Our target is a DUF1311 domain-containing protein from Pontixanthobacter luteolus, possibly just one domain of it. The site is a mostly helical surface with an adjoining loop, and it mixes hydrophobic, polar and charged side chains.

Here is the target: MLISSILLSLSTPEHPDTLNCAEIVDDDLATMCARDRLTESSAALKSEYVKMLELMNRIDEDGQPVGFVSDITATEEFGRAHGNWLNYRDFHCYFEGRLSKGALRIPSTILLCRARMNWEKTDQFRDYQIMARDHK

And here is our starting minibinder, 94 residues long: MSDLKISKEDFREIILALSLVAFNSEDPADGGMRLNGALVFVAELVENKEKRKKVFDVGNKMVVELLKKGDKISDEEIEEVVDKYFEKILEILD

Structure prediction before any mutation:
Amino acid sequence: MLISSILLSLSTPEHPDTLNCAEIVDDDLATMCARDRLTESSAALKSEYVKMLELMNRIDEDGQPVGFVSDITATEEFGRAHGNWLNYRDFHCYFEGRLSKGALRIPSTILLCRARMNWEKTDQFRDYQIMARDHK
Amino acid sequence: MSDLKISKEDFREIILALSLVAFNSEDPADGGMRLNGALVFVAELVENKEKRKKVFDVGNKMVVELLKKGDKISDEEIEEVVDKYFEKILEILD
Repeated sequence: MLISSILLSLSTPEHPDTLNCAEIVDDDLATMCARDRLTESSAALKSEYVKMLELMNRIDEDGQPVGFVSDITATEEFGRAHGNWLNYRDFHCYFEGRLSKGALRIPSTILLCRARMNWEKTDQFRDYQIMARDHK
Repeated sequence: MSDLKISKEDFREIILALSLVAFNSEDPADGGMRLNGALVFVAELVENKEKRKKVFDVGNKMVVELLKKGDKISDEEIEEVVDKYFEKILEILD
């Protein structure tokens, strides 16, 4: 039981472990590591974002559900929501960077924060896509 | 009758400029996603609400294609995609 709890704790999400970069002592190397994690997470987020837009377009083409009337398309609602989230992510990660243990650590902290949030949003998009299939 | 608050040529140039800025940014994935959000406001230059929705939907499909072409898309490729979708926008405005 204790070993199983430790293994579950060590079994981080299937996404790259951003904590590994945070453990790098050399600040420049930590930043390089963090940029790679951000690049990986941005690619994943972009991939799922495209799928979300295609899903919203299909919803709009199917017309409004019975009893629901909106002047705004699902595609527009999603686009506005994600745009706001991108701004939230950026400001959040900037203030999280201020919690770093020194000025030279700030860049990697910000980049890892963005990578982490990108993966969380990516997972959320994947869940929405599953939800949409299950309601057919 | 024109439903557009500006000339069609200026409308194309705005969409092209925004697309070039987005996909020449430091993070083109973020840039493309932000472009889609900005197109909401660009579409408001179309006064007719029905046409505005259709123009935004075409702009959305343009952004999807640009994002799928990847982070190393050239300025020439961006313009080609913009022009392809702008012809669809012109059809809606006519």

However plausible they seem, all the structures and binding effects here are computed, and none is measured. Every substitution is in the binder, and each mutant is compared with the parent sequence, the best design so far.

We begin with A29L+M33W, which is predicted to weaken binding greatly. In the parent sequence, these helix 2 residues both touch the target: Ala29 meets its Lys46, and Met33 nestles among its Leu45, Tyr49, His82 and Leu86. The mutant cannot be placed reliably, so crowding by the larger side chains is only a guess.

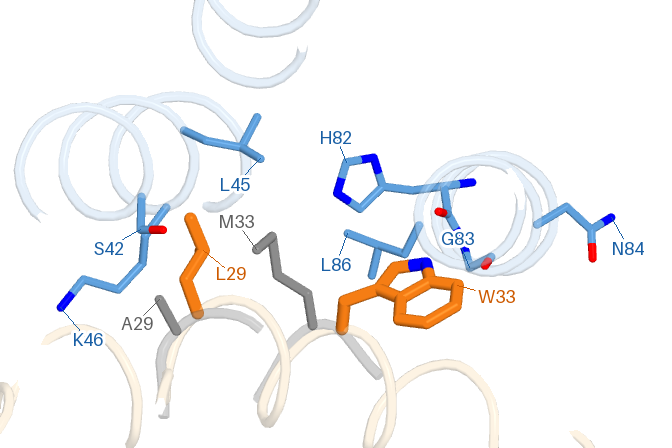
A29L+M33W is overlaid on the parent pose, with old side chains gray, new ones orange, and target residues, including Leu45, Lys46, His82 and Leu86, blue. Dashes in these pictures mark polar contacts in a single prediction; the text counts only contacts that most of the models share.

D30P+R34K is expected to hurt badly, and gives no dependable pose. The binder's Asp30 normally forms salt bridges with target Arg89 and Arg114, while its Arg34 engages target Leu86, Asn87 and Asp90. Proline removes a charge and may disturb the helix, and lysine may not reproduce arginine's hydrogen bonding.

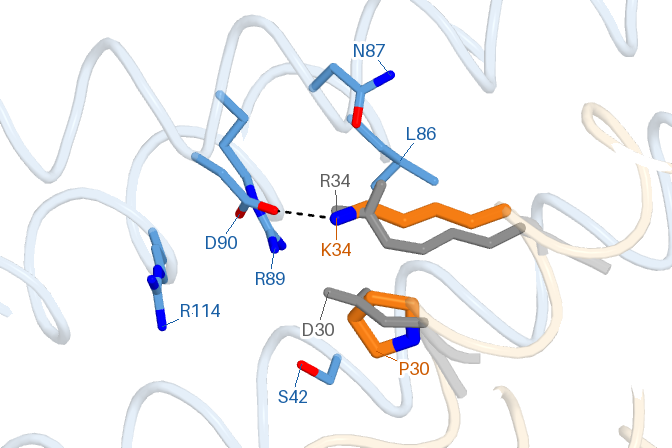
D30P+R34K is shown with target Leu86, Asn87, Arg89, Asp90 and Arg114.

With M33L+N36H, the modelled interface deteriorates. This alters both the binder's well-packed methionine and its Asn36, which hydrogen-bonds to target Tyr49. The mutant's placement is uncertain, and either substitution could be responsible.

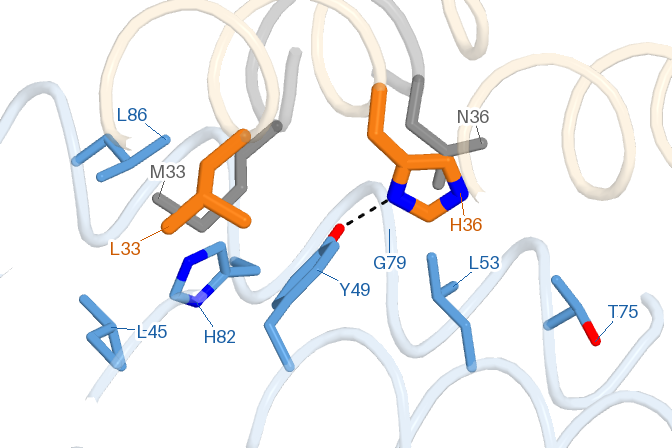
M33L+N36H is shown with target Leu45, Tyr49, His82 and Leu86.

V40R+K53M is predicted to be harmless, but no better. The new arginine forms a salt bridge with target Glu76, yet sits near the positive Arg80. On helix 3, methionine gives up lysine's hydrogen bond to the backbone of target Asp71. Gains and losses may cancel, and the parent sequence stays.

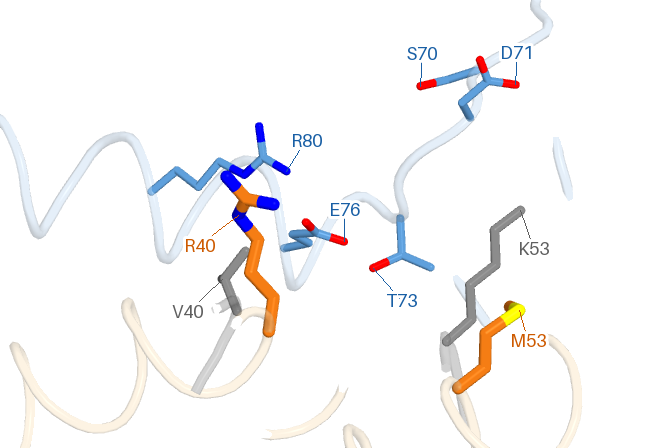
V40R+K53M appears beside target Asp71, Thr73, Glu76 and Arg80.

Now take N36L+F56Y, which is expected to reduce affinity. Leucine's side chain cannot hydrogen-bond to target Tyr49, and tyrosine adds a hydroxyl to a ring that rests on target Thr75 and Glu76. Without a trustworthy pose, the cause remains open.

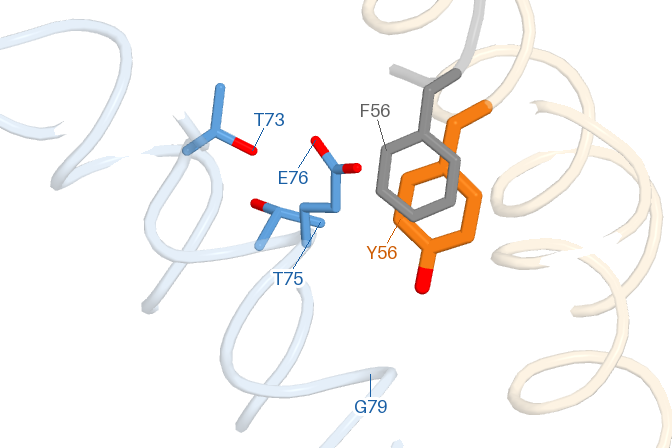
F56Y is shown with target Thr73, Thr75, Glu76 and Gly79.

R34I+F56W is predicted to be harmful, and its pose is also unresolved. Isoleucine cannot keep arginine's hydrogen bond to target Asn87 or its salt bridge to Asp90, while tryptophan may be too bulky at binder position 56.

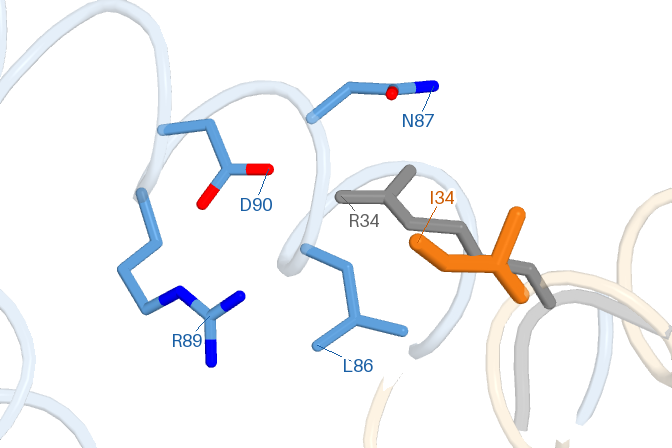
R34I appears beside target Leu86, Asn87, Arg89 and Asp90.

D57N+N60A, on helix 3, is predicted to strengthen binding greatly. In the parent sequence, binder Asp57 lies near target Asp60, negative against negative. Asparagine instead hydrogen-bonds to that aspartate and to target Thr73. Meanwhile, binder Ala60 only grazes target Thr75, where its predecessor packed. Relief of repulsion is an appealing explanation, though the substitutions are not tested separately. We carry both forward.

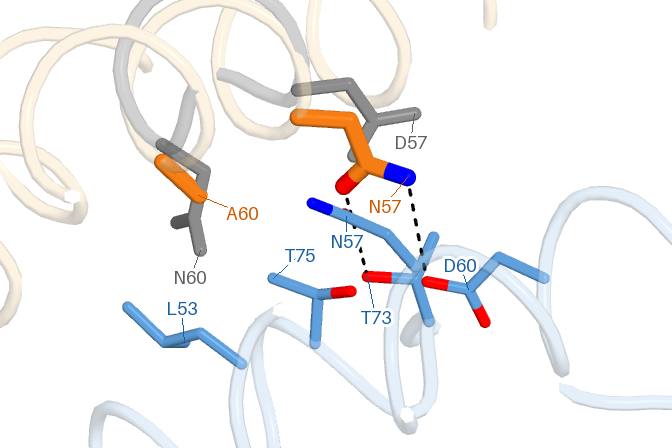
D57N+N60A is shown with target Leu53, Asn57, Asp60, Thr73 and Thr75.

With R34L+V64A, the modelled interface deteriorates. Leucine still touches target Leu86 but loses the polar links to Asn87 and Asp90. On helix 3, alanine gives up valine's packing against target Leu53 and Glu54. Either loss could matter.

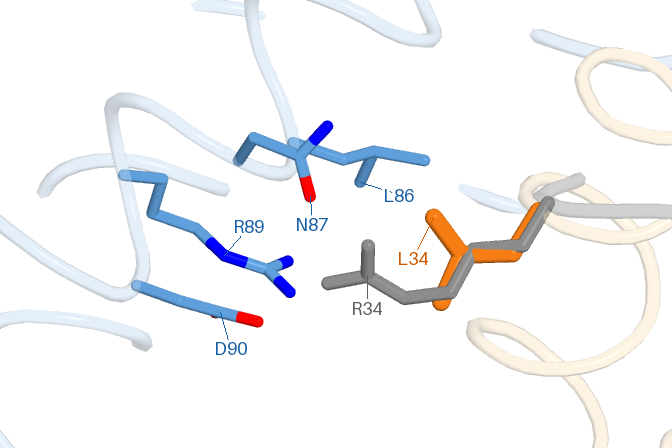
R34L is shown with target Leu86, Asn87, Arg89 and Asp90.

D30E+F56Y is expected to enhance affinity. The longer glutamate keeps the salt bridges to target Arg89 and Arg114 while escaping the nearby Asp90, which may ease repulsion, although binder Asp27 loses its own bridge to Arg114. Tyrosine retains the ring's contacts with target Thr75 and Glu76. Both substitutions join the parent sequence, so F56Y is acceptable here despite its earlier showing with N36L.

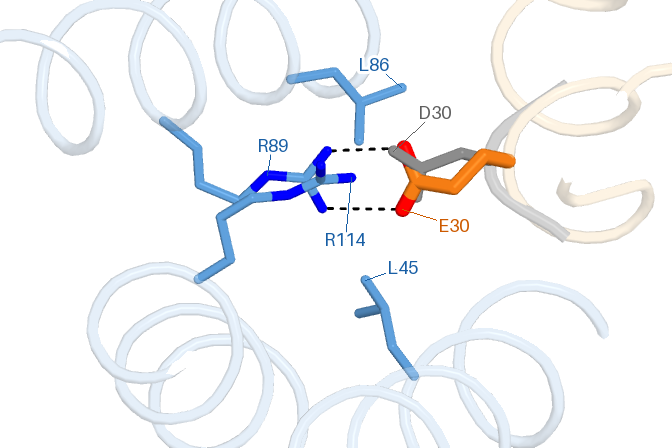
D30E appears among target Leu45, Leu86, Arg89 and Arg114.

For D27Y+V64N, the prediction is weaker binding. In a binder loop, Asp27 only skims target Ser42, whereas tyrosine reaches target Leu38. Binder Asn64 hydrogen-bonds to the backbone of target Val50 but no longer packs against Glu54, and binder Met33 loses contact with target Leu86. Placing a polar amide against hydrophobic neighbours may cost more than the bond repays.

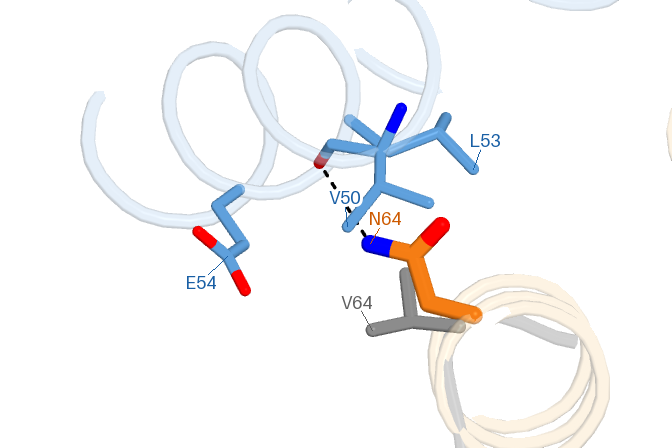
V64N is shown with target Val50, Leu53 and Glu54.

V40I+G59A is predicted to be helpful. Isoleucine keeps valine's contacts with target Glu76 and Arg80 and also reaches Gly79. Binder position 59 has no lasting target contact before or after, but alanine may steady helix 3, since it favors helices more than glycine does. We keep the pair.

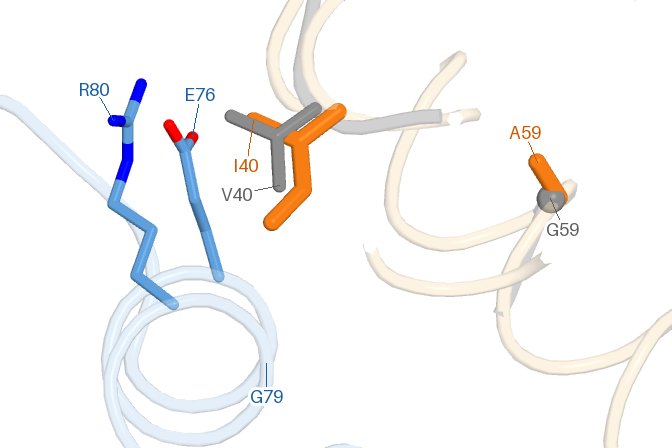
V40I+G59A is shown with target Glu76, Gly79 and Arg80.

With N36G+G37Y, the modelled interface improves. Glycine sacrifices the hydrogen bond to target Tyr49. Next door, binder position 37 goes from having no stable contact to lying against target Arg80 and Gly83 and hydrogen-bonding to Asn84. The target's glycine plausibly leaves room for the ring. This mutant becomes the parent sequence.

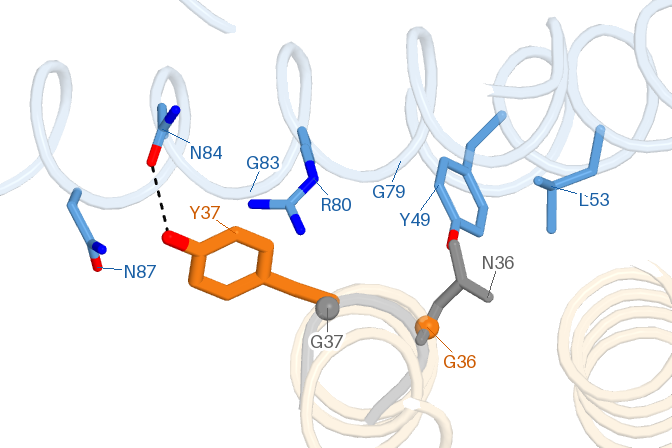
N36G+G37Y appears beside target Tyr49, Arg80, Gly83 and Asn84.

M33L+L67E is expected to reduce affinity sharply. Leucine retains target Tyr49 and Leu86 but misses Leu45 and His82, which the longer methionine reaches. Binder Glu67 gains a salt bridge to target Lys46, yet loses the backbone hydrogen bond to it and the packing against Tyr49. The new charge pair apparently cannot cover these losses.

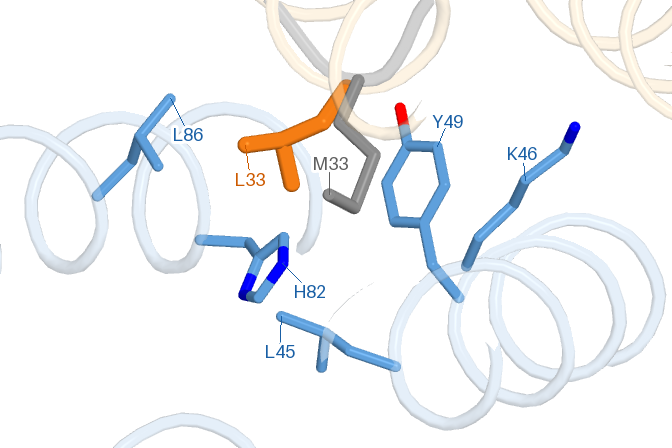
M33L is shown among target Leu45, Tyr49, His82 and Leu86.

E26P+G36N leaves predicted binding about the same, and is not adopted. Binder position 26, in a loop, makes no steady target contact either way. Restoring Asn36 recovers the hydrogen bond to target Tyr49 and contact with Leu53, without evident benefit. That suggests binder Tyr37 supplies the gain in N36G+G37Y.

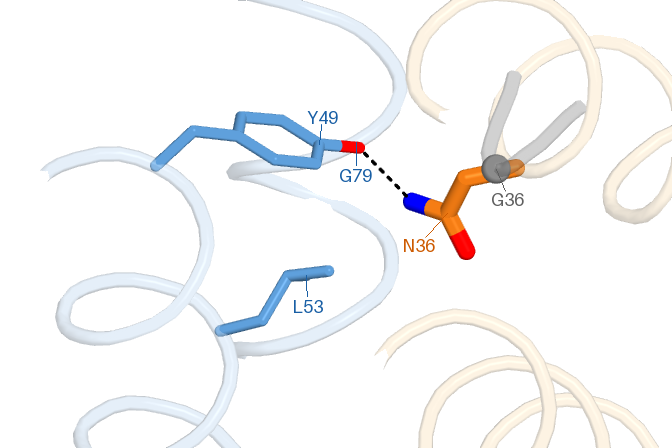
G36N is shown with target Tyr49, Leu53 and Gly79.

K49R+A60Y is expected to hurt. Binder position 49 goes from no steady contact to merely brushing target Asp71. Tyrosine packs against target Leu53 and Thr75, which alanine hardly reaches, but binder Asn57 loses its hydrogen bond to target Asp60, and binder Lys61 loses contact with the target's own Asn57. Perhaps the ring pushes its neighbours away from the target.

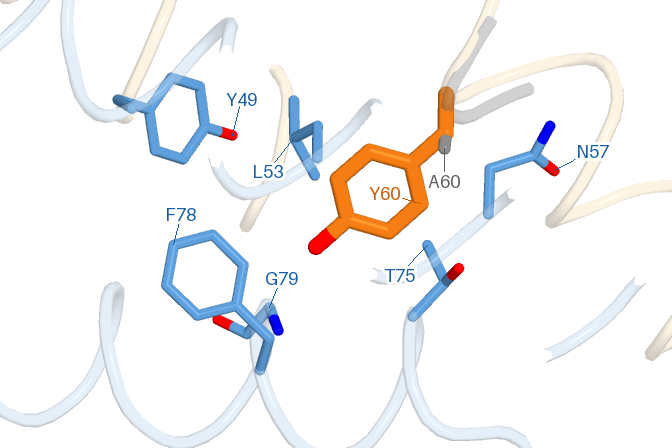
A60Y appears among target Tyr49, Leu53, Asn57 and Thr75.

F41H+N48D is predicted to be neutral, so the parent sequence stands. Either ring at binder position 41 only grazes target Arg80, and loop position 48 has no persistent target contact, which probably explains the indifference.

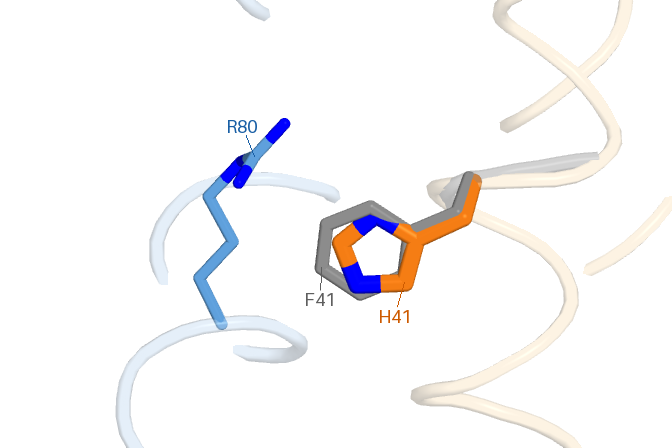
F41H is shown beside target Arg80.

The best design overall carries D30E+N36G+G37Y+V40I+F56Y+D57N+G59A+N60A. Its interface is modelled with confidence, and it is predicted to bind far better than the start.

Here is its sequence: MSDLKISKEDFREIILALSLVAFNSEDPAEGGMRLGYALIFVAELVENKEKRKKVYNVAAKMVVELLKKGDKISDEEIEEVVDKYFEKILEILD

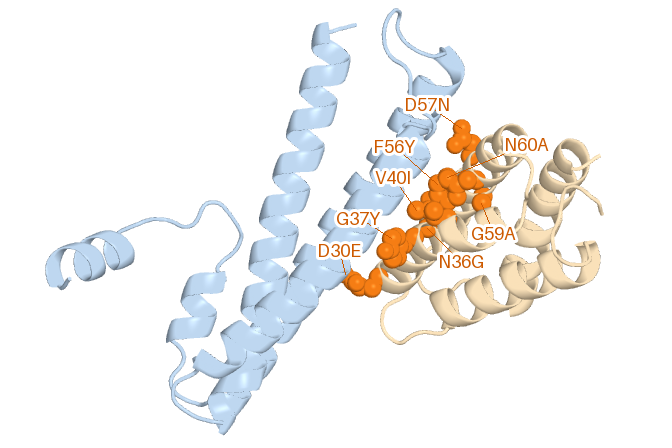
The whole final complex has the target in pale blue, the binder in pale orange, and side chains that differ from the start as orange spheres.

So what does this target want? On binder helix 2, the predictions favor a long, flexible methionine at 33 among target Leu45, Tyr49, His82 and Leu86. They flank it with glutamate at 30, facing target Arg89, and arginine at 34, facing target Asn87 and Asp90. Tyrosine at 37 and isoleucine at 40 cover the surface around target Gly79, Arg80 and Gly83.

On binder helix 3, they favor tyrosine or phenylalanine at 56, a neutral hydrogen-bonding side chain at 57 opposite target Asp60, a small residue at 60, and hydrophobic residues at 64 and 67 along the target helix bearing Tyr49, Val50 and Leu53.

Because the substitutions come in pairs, these individual preferences are inferences. With that caution, the predictions argue against placing an acid beside target Asp60, replacing binder Met33 or Arg34, putting a bulky ring at binder position 60, or making binder positions 64 and 67 polar.